# Antibody Fv designs against the KH domain of GTPase Era

The starting design is an antibody Fv set against the type-2 KH domain of GTPase Era from Fusobacterium nucleatum subsp. nucleatum. All structures and binding changes here come from computation, not from experiment.

Target: TRDEIPHSVAIEIINVERKEGKKDKFDINIYVERDSQKGIIIGKDGKMLKEIGVEARKEIEELLGEKIYLGLWVKVKD

Starting design: VH: EVKLVESGGGLVKPGGSLKLSCAASGFTFSDHFMSWVRQSPEKRLEWVAEVSTDGKEKYYPDTVTGRFTISRDNAKNILYLEMSSLRSEDTAMYYCTRISGLDGQVGLFSYWGQGTLVTVSA VL: DILLTQSPASLSASVGETVTITCRASENIRDRLAWYQQKQGKSPQLLVYNANKLLEGVPSRFSGSGSDTQFSLKINTLQPEDFGTYYCQHDYVVEATFGGGTKLEIK

This is the structural model for those sequences.
Amino acid sequence: TRDEIPHSVAIEIINVERKEGKKDKFDINIYVERDSQKGIIIGKDGKMLKEIGVEARKEIEELLGEKIYLGLWVKVKD
Amino acid sequence: EVKLVESGGGLVKPGGSLKLSCAASGFTFSDHFMSWVRQSPEKRLEWVAEVSTDGKEKYYPDTVTGRFTISRDNAKNILYLEMSSLRSEDTAMYYCTRISGLDGQVGLFSYWGQGTLVTVSA
Amino acid sequence: DILLTQSPASLSASVGETVTITCRASENIRDRLAWYQQKQGKSPQLLVYNANKLLEGVPSRFSGSGSDTQFSLKINTLQPEDFGTYYCQHDYVVEATFGGGTKLEIK
Repeated sequence: TRDEIPHSVAIEIINVERKEGKKDKFDINIYVERDSQKGIIIGKDGKMLKEIGVEARKEIEELLGEKIYLGLWVKVKD
Repeated sequence: EVKLVESGGGLVKPGGSLKLSCAASGFTFSDHFMSWVRQSPEKRLEWVAEVSTDGKEKYYPDTVTGRFTISRDNAKNILYLEMSSLRSEDTAMYYCTRISGLDGQVGLFSYWGQGTLVTVSA
Repeated sequence: DILLTQSPASLSASVGETVTITCRASENIRDRLAWYQQKQGKSPQLLVYNANKLLEGVPSRFSGSGSDTQFSLKINTLQPEDFGTYYCQHDYVVEATFGGGTKLEIK
């Protein structure tokens, strides 16, 4: 992405489900330090988070050679 | 006020083709992913196409892949769905929808048109 | 694929009653569930997102609950305008599936 992202963003893969004959499922947390940073990552009407998700899904599918489910959650760190 | 108006539906024979249009107003069309969702005579809802803001990325379920093409004209604020090799199973009300995000959930169908009916019958 | 199973398929109730509609996911979808209402002859309308958050303007008699694989939509004190069909929907990035719907009819 070319959008500006806060320095204190962290990524955690919560769950990867791989079952023979089924799409892999990736559930990923994006951690920010404050509520205001959460709004920046999500963007107006969710546009930025949607674009991040579309690009991430595309890159993962290219790497694996197969379609996946991708879920993203933006959370504030404790 | 967000407004979506579909057109182009009608009766077509199996194997035929049809092109649907959706005129959009009341929002910045080029800022939003757009989608088509259809509803069968049995009232089941199925997402059938989605397109990115610039029109370059297009997504379809397996049920319509290779037969349906979504496109958009951001200068005219029109969303299109080209349908080919139509089957009786494609008979449905086709809705134009705007994709919205709320609090991290970014695949919501928050605005719908009134729909345009497509009937595929011998 | 992630499947959504709604129950019951249809339900009869009187104005003033409280009803609960359920949606079960075949896999853990956390809070990625939305509810839609479709009145006779109209297009669907979004009611609930993130499983339990009401869209602005939706009457407080509606409430969503649940997580992971079990979800419910509760309608307190039914009004005449609440009759119609209700759908649950999951969303993953550029992947969405609807439940089969629950038709709510006047008794």

Numbering is sequential along each chain. Binder residues are labelled heavy-chain or light-chain, and unlabelled residues are the target's. The heavy chain covers the D45–G46 loop and the helical surface carrying K38, K47, K50, V54 and K58. The light chain lies along the Y69–W73 strand and reaches K25, D27 and R57. Each trial is compared with the baseline, the best design so far.

Trial 1. Heavy-chain F33D comes with light-chain I29V. The CDR-H1 phenylalanine rests on K50 and V54, and the CDR-L1 isoleucine grazes W73. Predicted affinity goes down, and the baseline stays. The aspartate forms a salt bridge with K50, but neighbouring bridges to K47 and D45 disappear. An added charge pair may be a poor substitute for aromatic packing here.

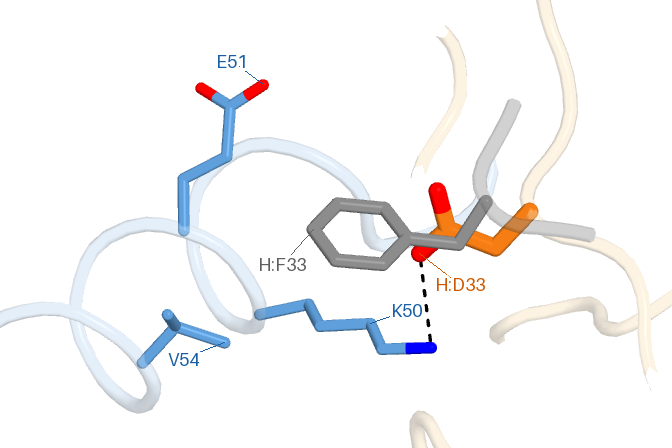
Heavy-chain F33D beside K50, E51 and V54, with the old side chain gray, the new one orange and target residues blue. The close-ups each come from a single predicted structure, whose polar contacts are dashed; the text goes by what most predictions agree on, which may be fewer bonds.

Trial 2. Heavy-chain D31S/F33S replaces two CDR-H1 residues, one paired with K47 and one lying on K50 and V54. The model says this likely diminishes binding, so neither is kept. The serines only brush K47 and K50, and are probably too short to cover the helix.

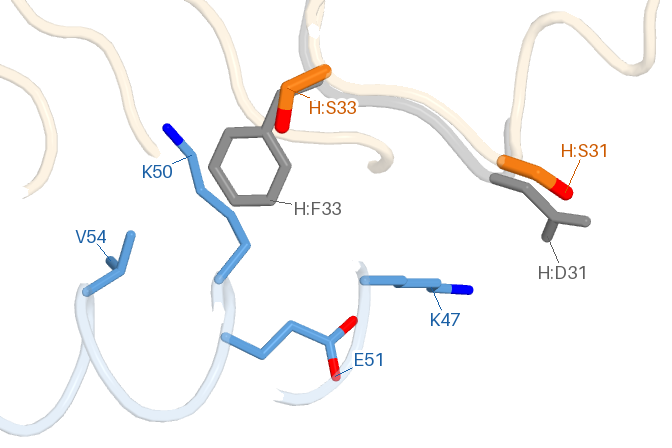
Heavy-chain D31S/F33S with K47, K50, E51 and V54.

Trial 3. Heavy-chain Y59L/G104A alters a CDR-H2 tyrosine just reaching V54 and a CDR-H3 glycine near I42, L49 and L72. The binder is expected to hold the target about as tightly, and the baseline stands. The leucine packs on V54 and the alanine on W73, but CDR-L3 loses backbone hydrogen bonds to R57, perhaps cancelling the gain.

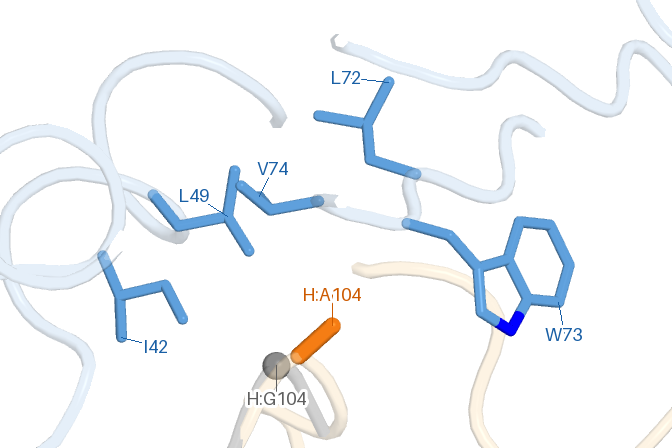
Heavy-chain G104A with I42, L49, L72, W73 and V74.

Trial 4. In light-chain D31F/Y92P, the CDR-L1 aspartate starts out hydrogen-bonded to W73. The CDR-L3 tyrosine spans K25, Y69, L70, G71 and W73 and hydrogen-bonds to D27. Against the baseline, the pair lowers predicted affinity and is dropped. Both replacements make only glancing contact, and proline likely leaves too much of the strand uncovered.

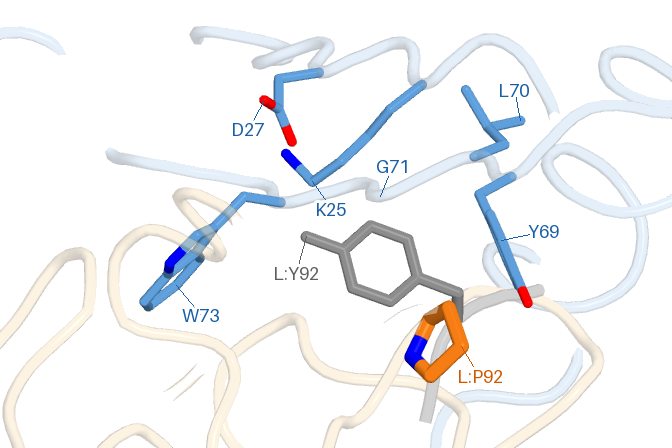
Light-chain Y92P with K25, D27, Y69, L70, G71 and W73.

Trial 5. Heavy-chain D31F and light-chain D31N replace the aspartates that bind K47 and W73, respectively. Predicted affinity is flat, leaving the baseline in place. The asparagine preserves the W73 hydrogen bond, while the phenylalanine hardly reaches K47. That salt bridge looks dispensable, which points toward the lost aromatic ring in trials 1 and 2.

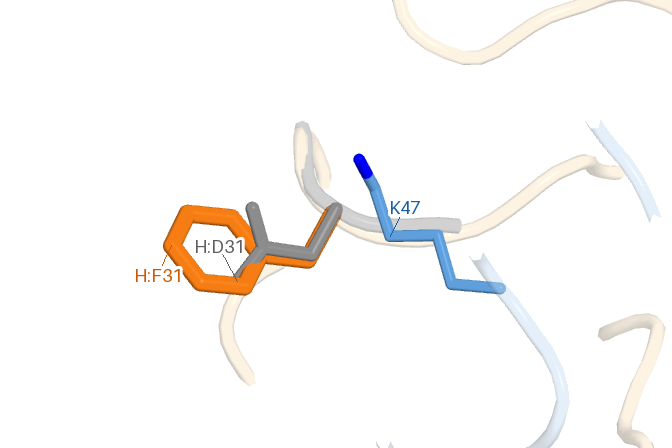
Heavy-chain D31F next to K47.

Trial 6. Heavy-chain G107N changes a CDR-H3 glycine that skims K50, and light-chain Y92H changes the tyrosine spread across the strand. According to the model, binding is likely unaffected, and neither is kept. The asparagine hydrogen-bonds to K50, while the histidine retains packing only on Y69 and L70. The new bond may offset the smaller footprint.

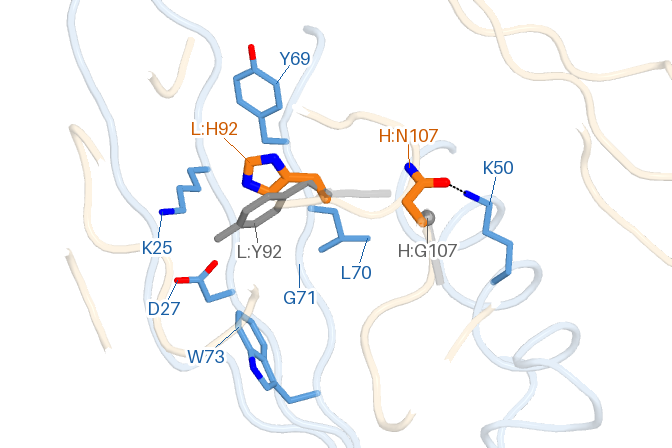
Light-chain Y92H and heavy-chain G107N with K25, D27, K50, Y69, L70 and W73.

Trial 7. Light-chain Y92D/V93T changes that tyrosine and the next valine, which contacts G53, V54 and R57 and pairs backbone to backbone with L70. The binder is predicted to bind less tightly, so the baseline holds. The aspartate bridges to R57 and the threonine hydrogen-bonds to L70, but much of the packing and the backbone pairing vanish. This patch seems to prefer less polar side chains.

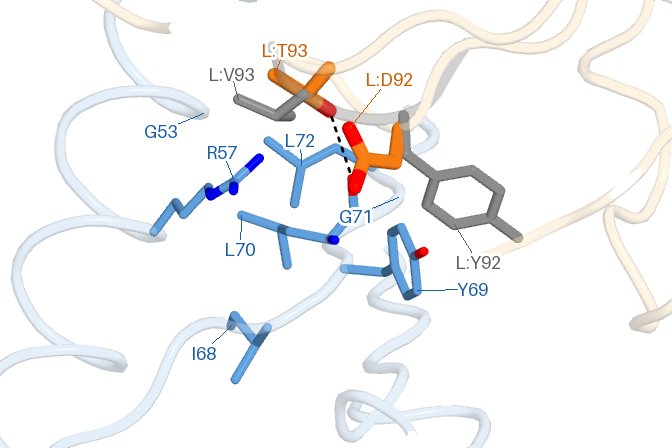
Light-chain Y92D/V93T with G53, R57, Y69, L70 and G71.

Trial 8. Heavy-chain E50G/G104D replaces a CDR-H2 glutamate paired with K50 and the CDR-H3 glycine near I42, L49 and L72. Predicted affinity rises, and this design becomes the baseline. The new glycine makes no lasting contact, while the aspartate packs on V74 and hydrogen-bonds to its backbone. Anchoring CDR-H3 to the strand plausibly outweighs the lost salt bridge, though the two mutations are not tested apart.

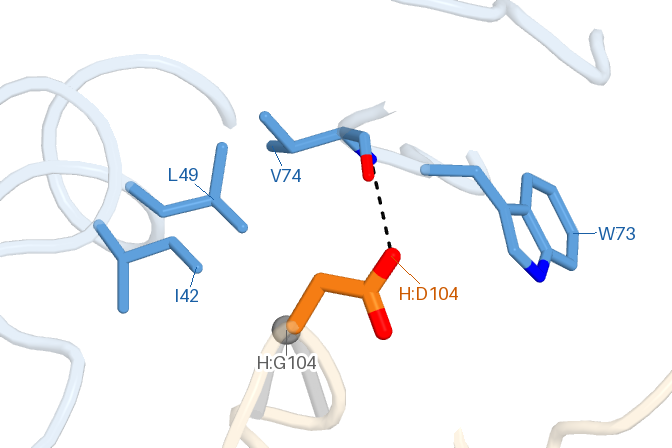
Heavy-chain G104D with I42, L49, W73 and V74.

Trial 9. Heavy-chain T53I/Y59W changes two CDR-H2 residues in faint contact with the helix, the threonine at K47 and E51 and the tyrosine at V54. Predicted affinity goes up, and both mutations join the baseline. The isoleucine packs on K47 and the tryptophan on V54. Larger hydrophobic side chains probably close gaps here, as even lysine offers a nonpolar stem, but each one's share is unknown.

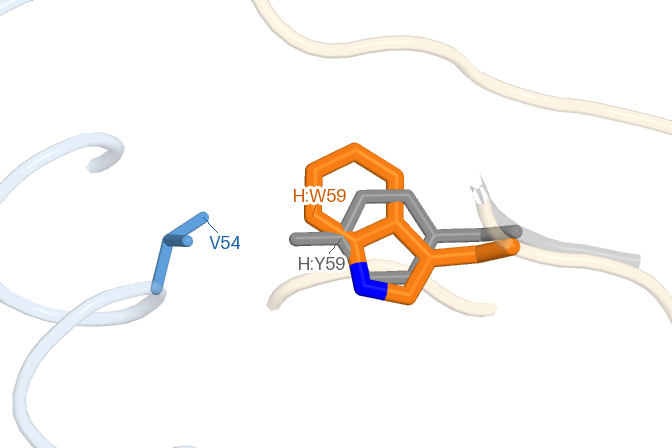
Heavy-chain Y59W beside V54.

Trial 10. Light-chain D31Y/E95G replaces the aspartate bonded to W73 and a CDR-L3 glutamate that bridges to K23 and R57 and rests on Y69. The model indicates that binding likely weakens, and the pair is discarded. The tyrosine packs on W73, but the glycine has no stable contact and light-chain R30 loses its bridge to D27. One added packing contact apparently cannot cover these losses.

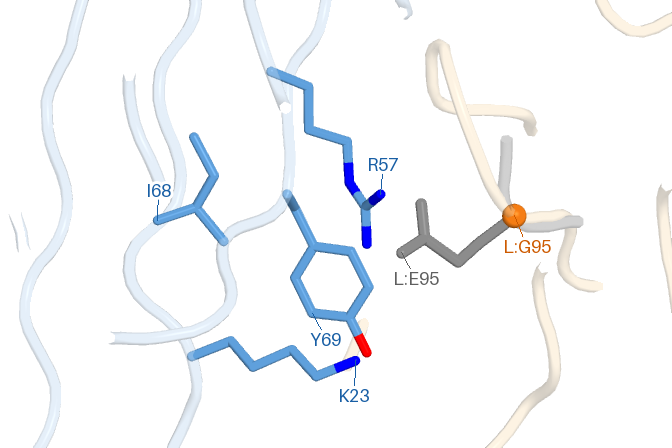
Light-chain E95G with K23, R57, I68 and Y69.

Trial 11. Heavy-chain F33Y/G101D changes the phenylalanine, now on K50 and E51, and a CDR-H3 glycine whose backbone hydrogen-bonds to D45. The binder is predicted to bind far less tightly, and the baseline remains. The tyrosine keeps its packing and adds V54. The aspartate presses on D45 and G46 without the backbone bonds, and heavy-chain H32 and R98 also release D45. Crowding and like-charge repulsion at this loop are the likely causes.

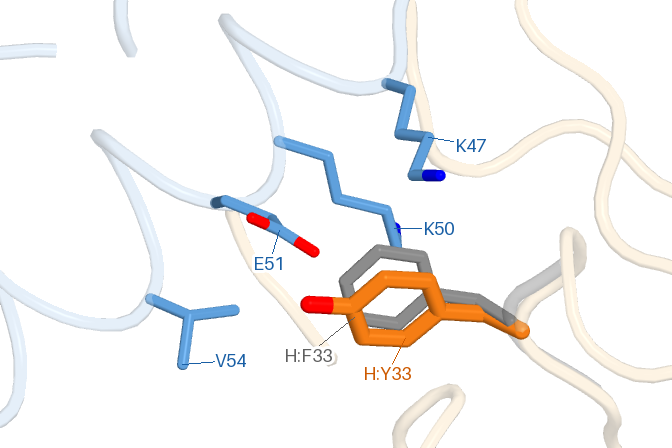
Heavy-chain F33Y with K47, K50, E51 and V54.

Trial 12. Heavy-chain D103Y/D104A replaces the CDR-H3 aspartates that hold K38 and the V74 backbone. Predicted affinity falls far below the baseline, so both aspartates stay. The tyrosine only grazes K38 and I42, and the alanine sits loosely by L49, L72 and W73. Removing two adjacent polar anchors likely leaves the loop tip unsecured.

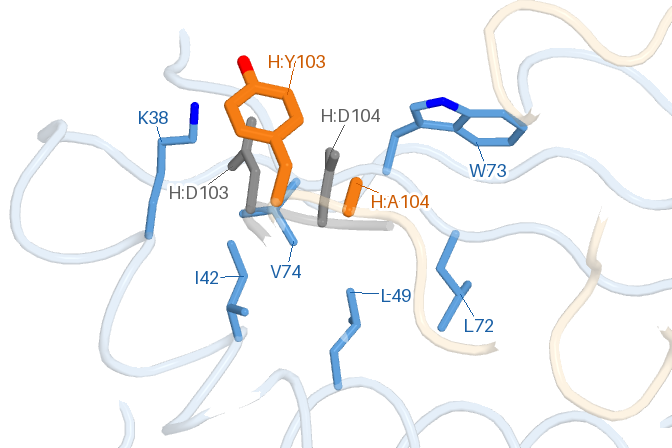
Heavy-chain D103Y/D104A with K38, I42, L49, L72, W73 and V74.

Trial 13. Heavy-chain E57D shortens the CDR-H2 partner of K58, and light-chain E95Q neutralises the partner of K23 and R57. Predicted affinity is level, and the baseline is unchanged. The aspartate keeps the K58 bridge but nears the like-charged E55. The glutamine loses both bridges yet still rests on Y69, suggesting that its bulk matters more than charge.

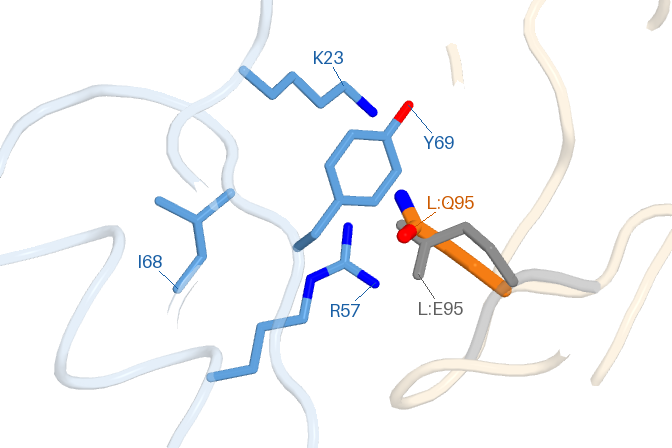
Light-chain E95Q with K23, R57, I68 and Y69.

Trial 14. Heavy-chain F33Y, at the ring on K50 and E51, comes with light-chain I29L, at a residue skimming K25 and W73. The model suggests no real effect on binding, and neither is adopted. The tyrosine again adds V54, and the leucine remains peripheral. Either aromatic ring seems acceptable, which implicates heavy-chain G101D in trial 11.

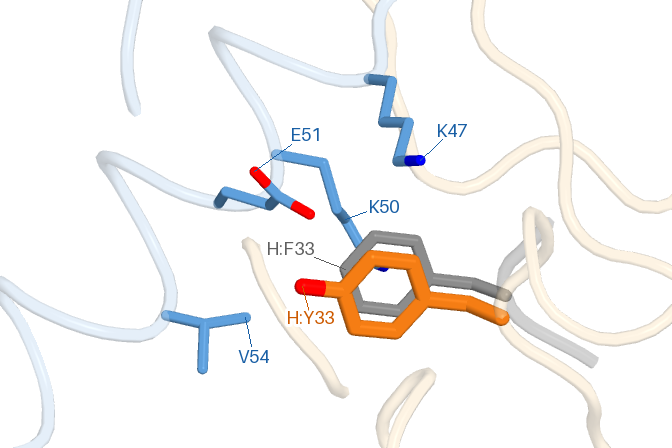
Heavy-chain F33Y alongside K47, K50, E51 and V54.

Trial 15. Heavy-chain D104G removes the side chain bonded to V74, and light-chain Y92L replaces the ring now on K25, Y69 and L70. The binder is expected to hold the target less tightly, so the baseline stays. The glycine loses V74, and the leucine keeps only Y69 and L70. The result fits a useful V74 bond, although the missing ring may contribute.

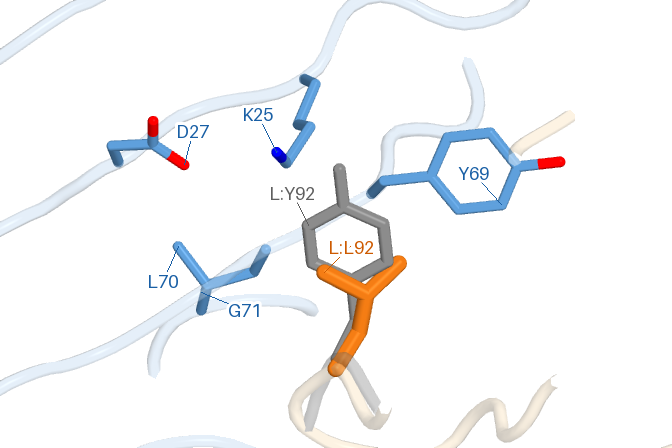
Light-chain Y92L with K25, D27, Y69, L70 and G71.

Trial 16. Heavy-chain G101S changes the glycine bonded to D45. Light-chain R32S changes a CDR-L1 arginine that lies on W73 and hydrogen-bonds to the L72 backbone. The pair sharply lowers predicted affinity and is dropped. The heavy-chain serine touches G46 without the D45 bonds, and the light-chain serine scarcely reaches W73. Even a small side chain may keep CDR-H3 from meeting the target loop closely.

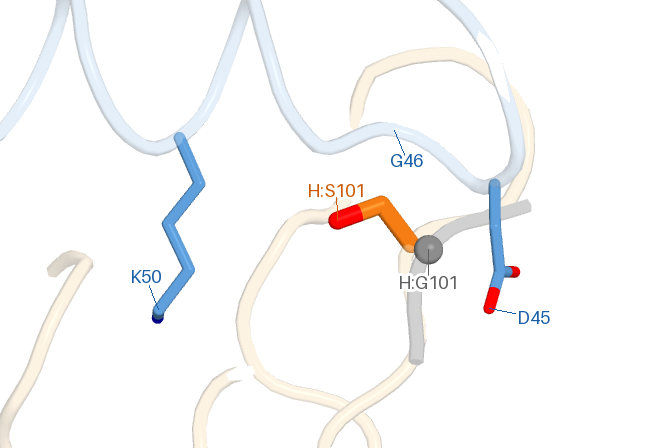
Heavy-chain G101S with D45, G46 and K50.

Trial 17. Light-chain R32S/Y92F changes the arginine on L72 and W73 and the tyrosine on K25, Y69 and L70. Predicted affinity is flat, and the baseline stands. The serine again gives up the arginine's contacts, while the phenylalanine keeps the tyrosine's packing. The arginine and the hydroxyl both appear expendable, making heavy-chain G101S the likelier cause of the drop in trial 16.

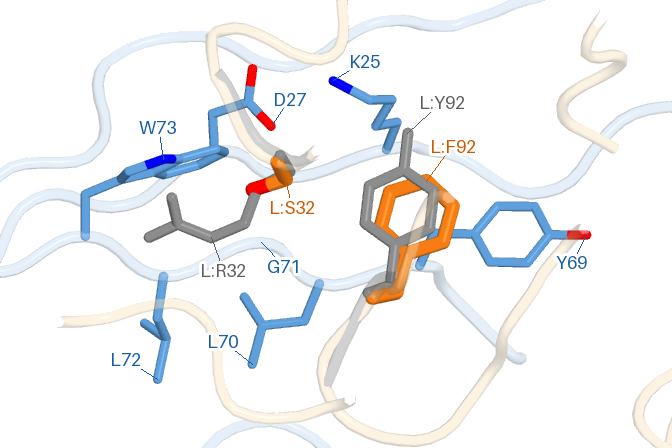
Light-chain R32S/Y92F with K25, D27, Y69, L70, L72 and W73.

The best design overall comes from trial 9 and carries heavy-chain E50G/T53I/Y59W/G104D with the original light chain. It is predicted to bind more tightly than the start, and its interface is modelled with confidence.

Final design: VH: EVKLVESGGGLVKPGGSLKLSCAASGFTFSDHFMSWVRQSPEKRLEWVAGVSIDGKEKWYPDTVTGRFTISRDNAKNILYLEMSSLRSEDTAMYYCTRISGLDDQVGLFSYWGQGTLVTVSA VL: DILLTQSPASLSASVGETVTITCRASENIRDRLAWYQQKQGKSPQLLVYNANKLLEGVPSRFSGSGSDTQFSLKINTLQPEDFGTYYCQHDYVVEATFGGGTKLEIK

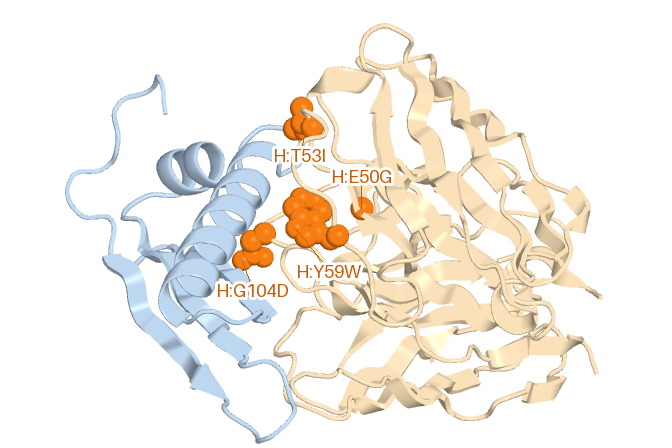
The final complex, with the target pale blue, the binder pale orange and side chains that differ from the start as orange spheres.

The predictions favor a binder anchored through CDR-H3, with glycine at heavy-chain 101 against D45 and aspartates at heavy-chain 103 and 104 for K38 and the V74 backbone. Along the K47–V54 helix, they favor an aromatic ring at heavy-chain 33 and bulky hydrophobic residues at heavy-chain 53 and 59. On the strand side, they favor a ring at light-chain 92, valine at light-chain 93 for packing and backbone pairing with L70, and glutamate or glutamine at light-chain 95 to reach Y69.

Since the mutations come in pairs, these preferences are inferences. The changes to avoid most are adding a side chain at heavy-chain 101 and removing both CDR-H3 aspartates. Although the target surface is rich in lysine and arginine, the predictions also discourage trading aromatic packing for an extra salt bridge.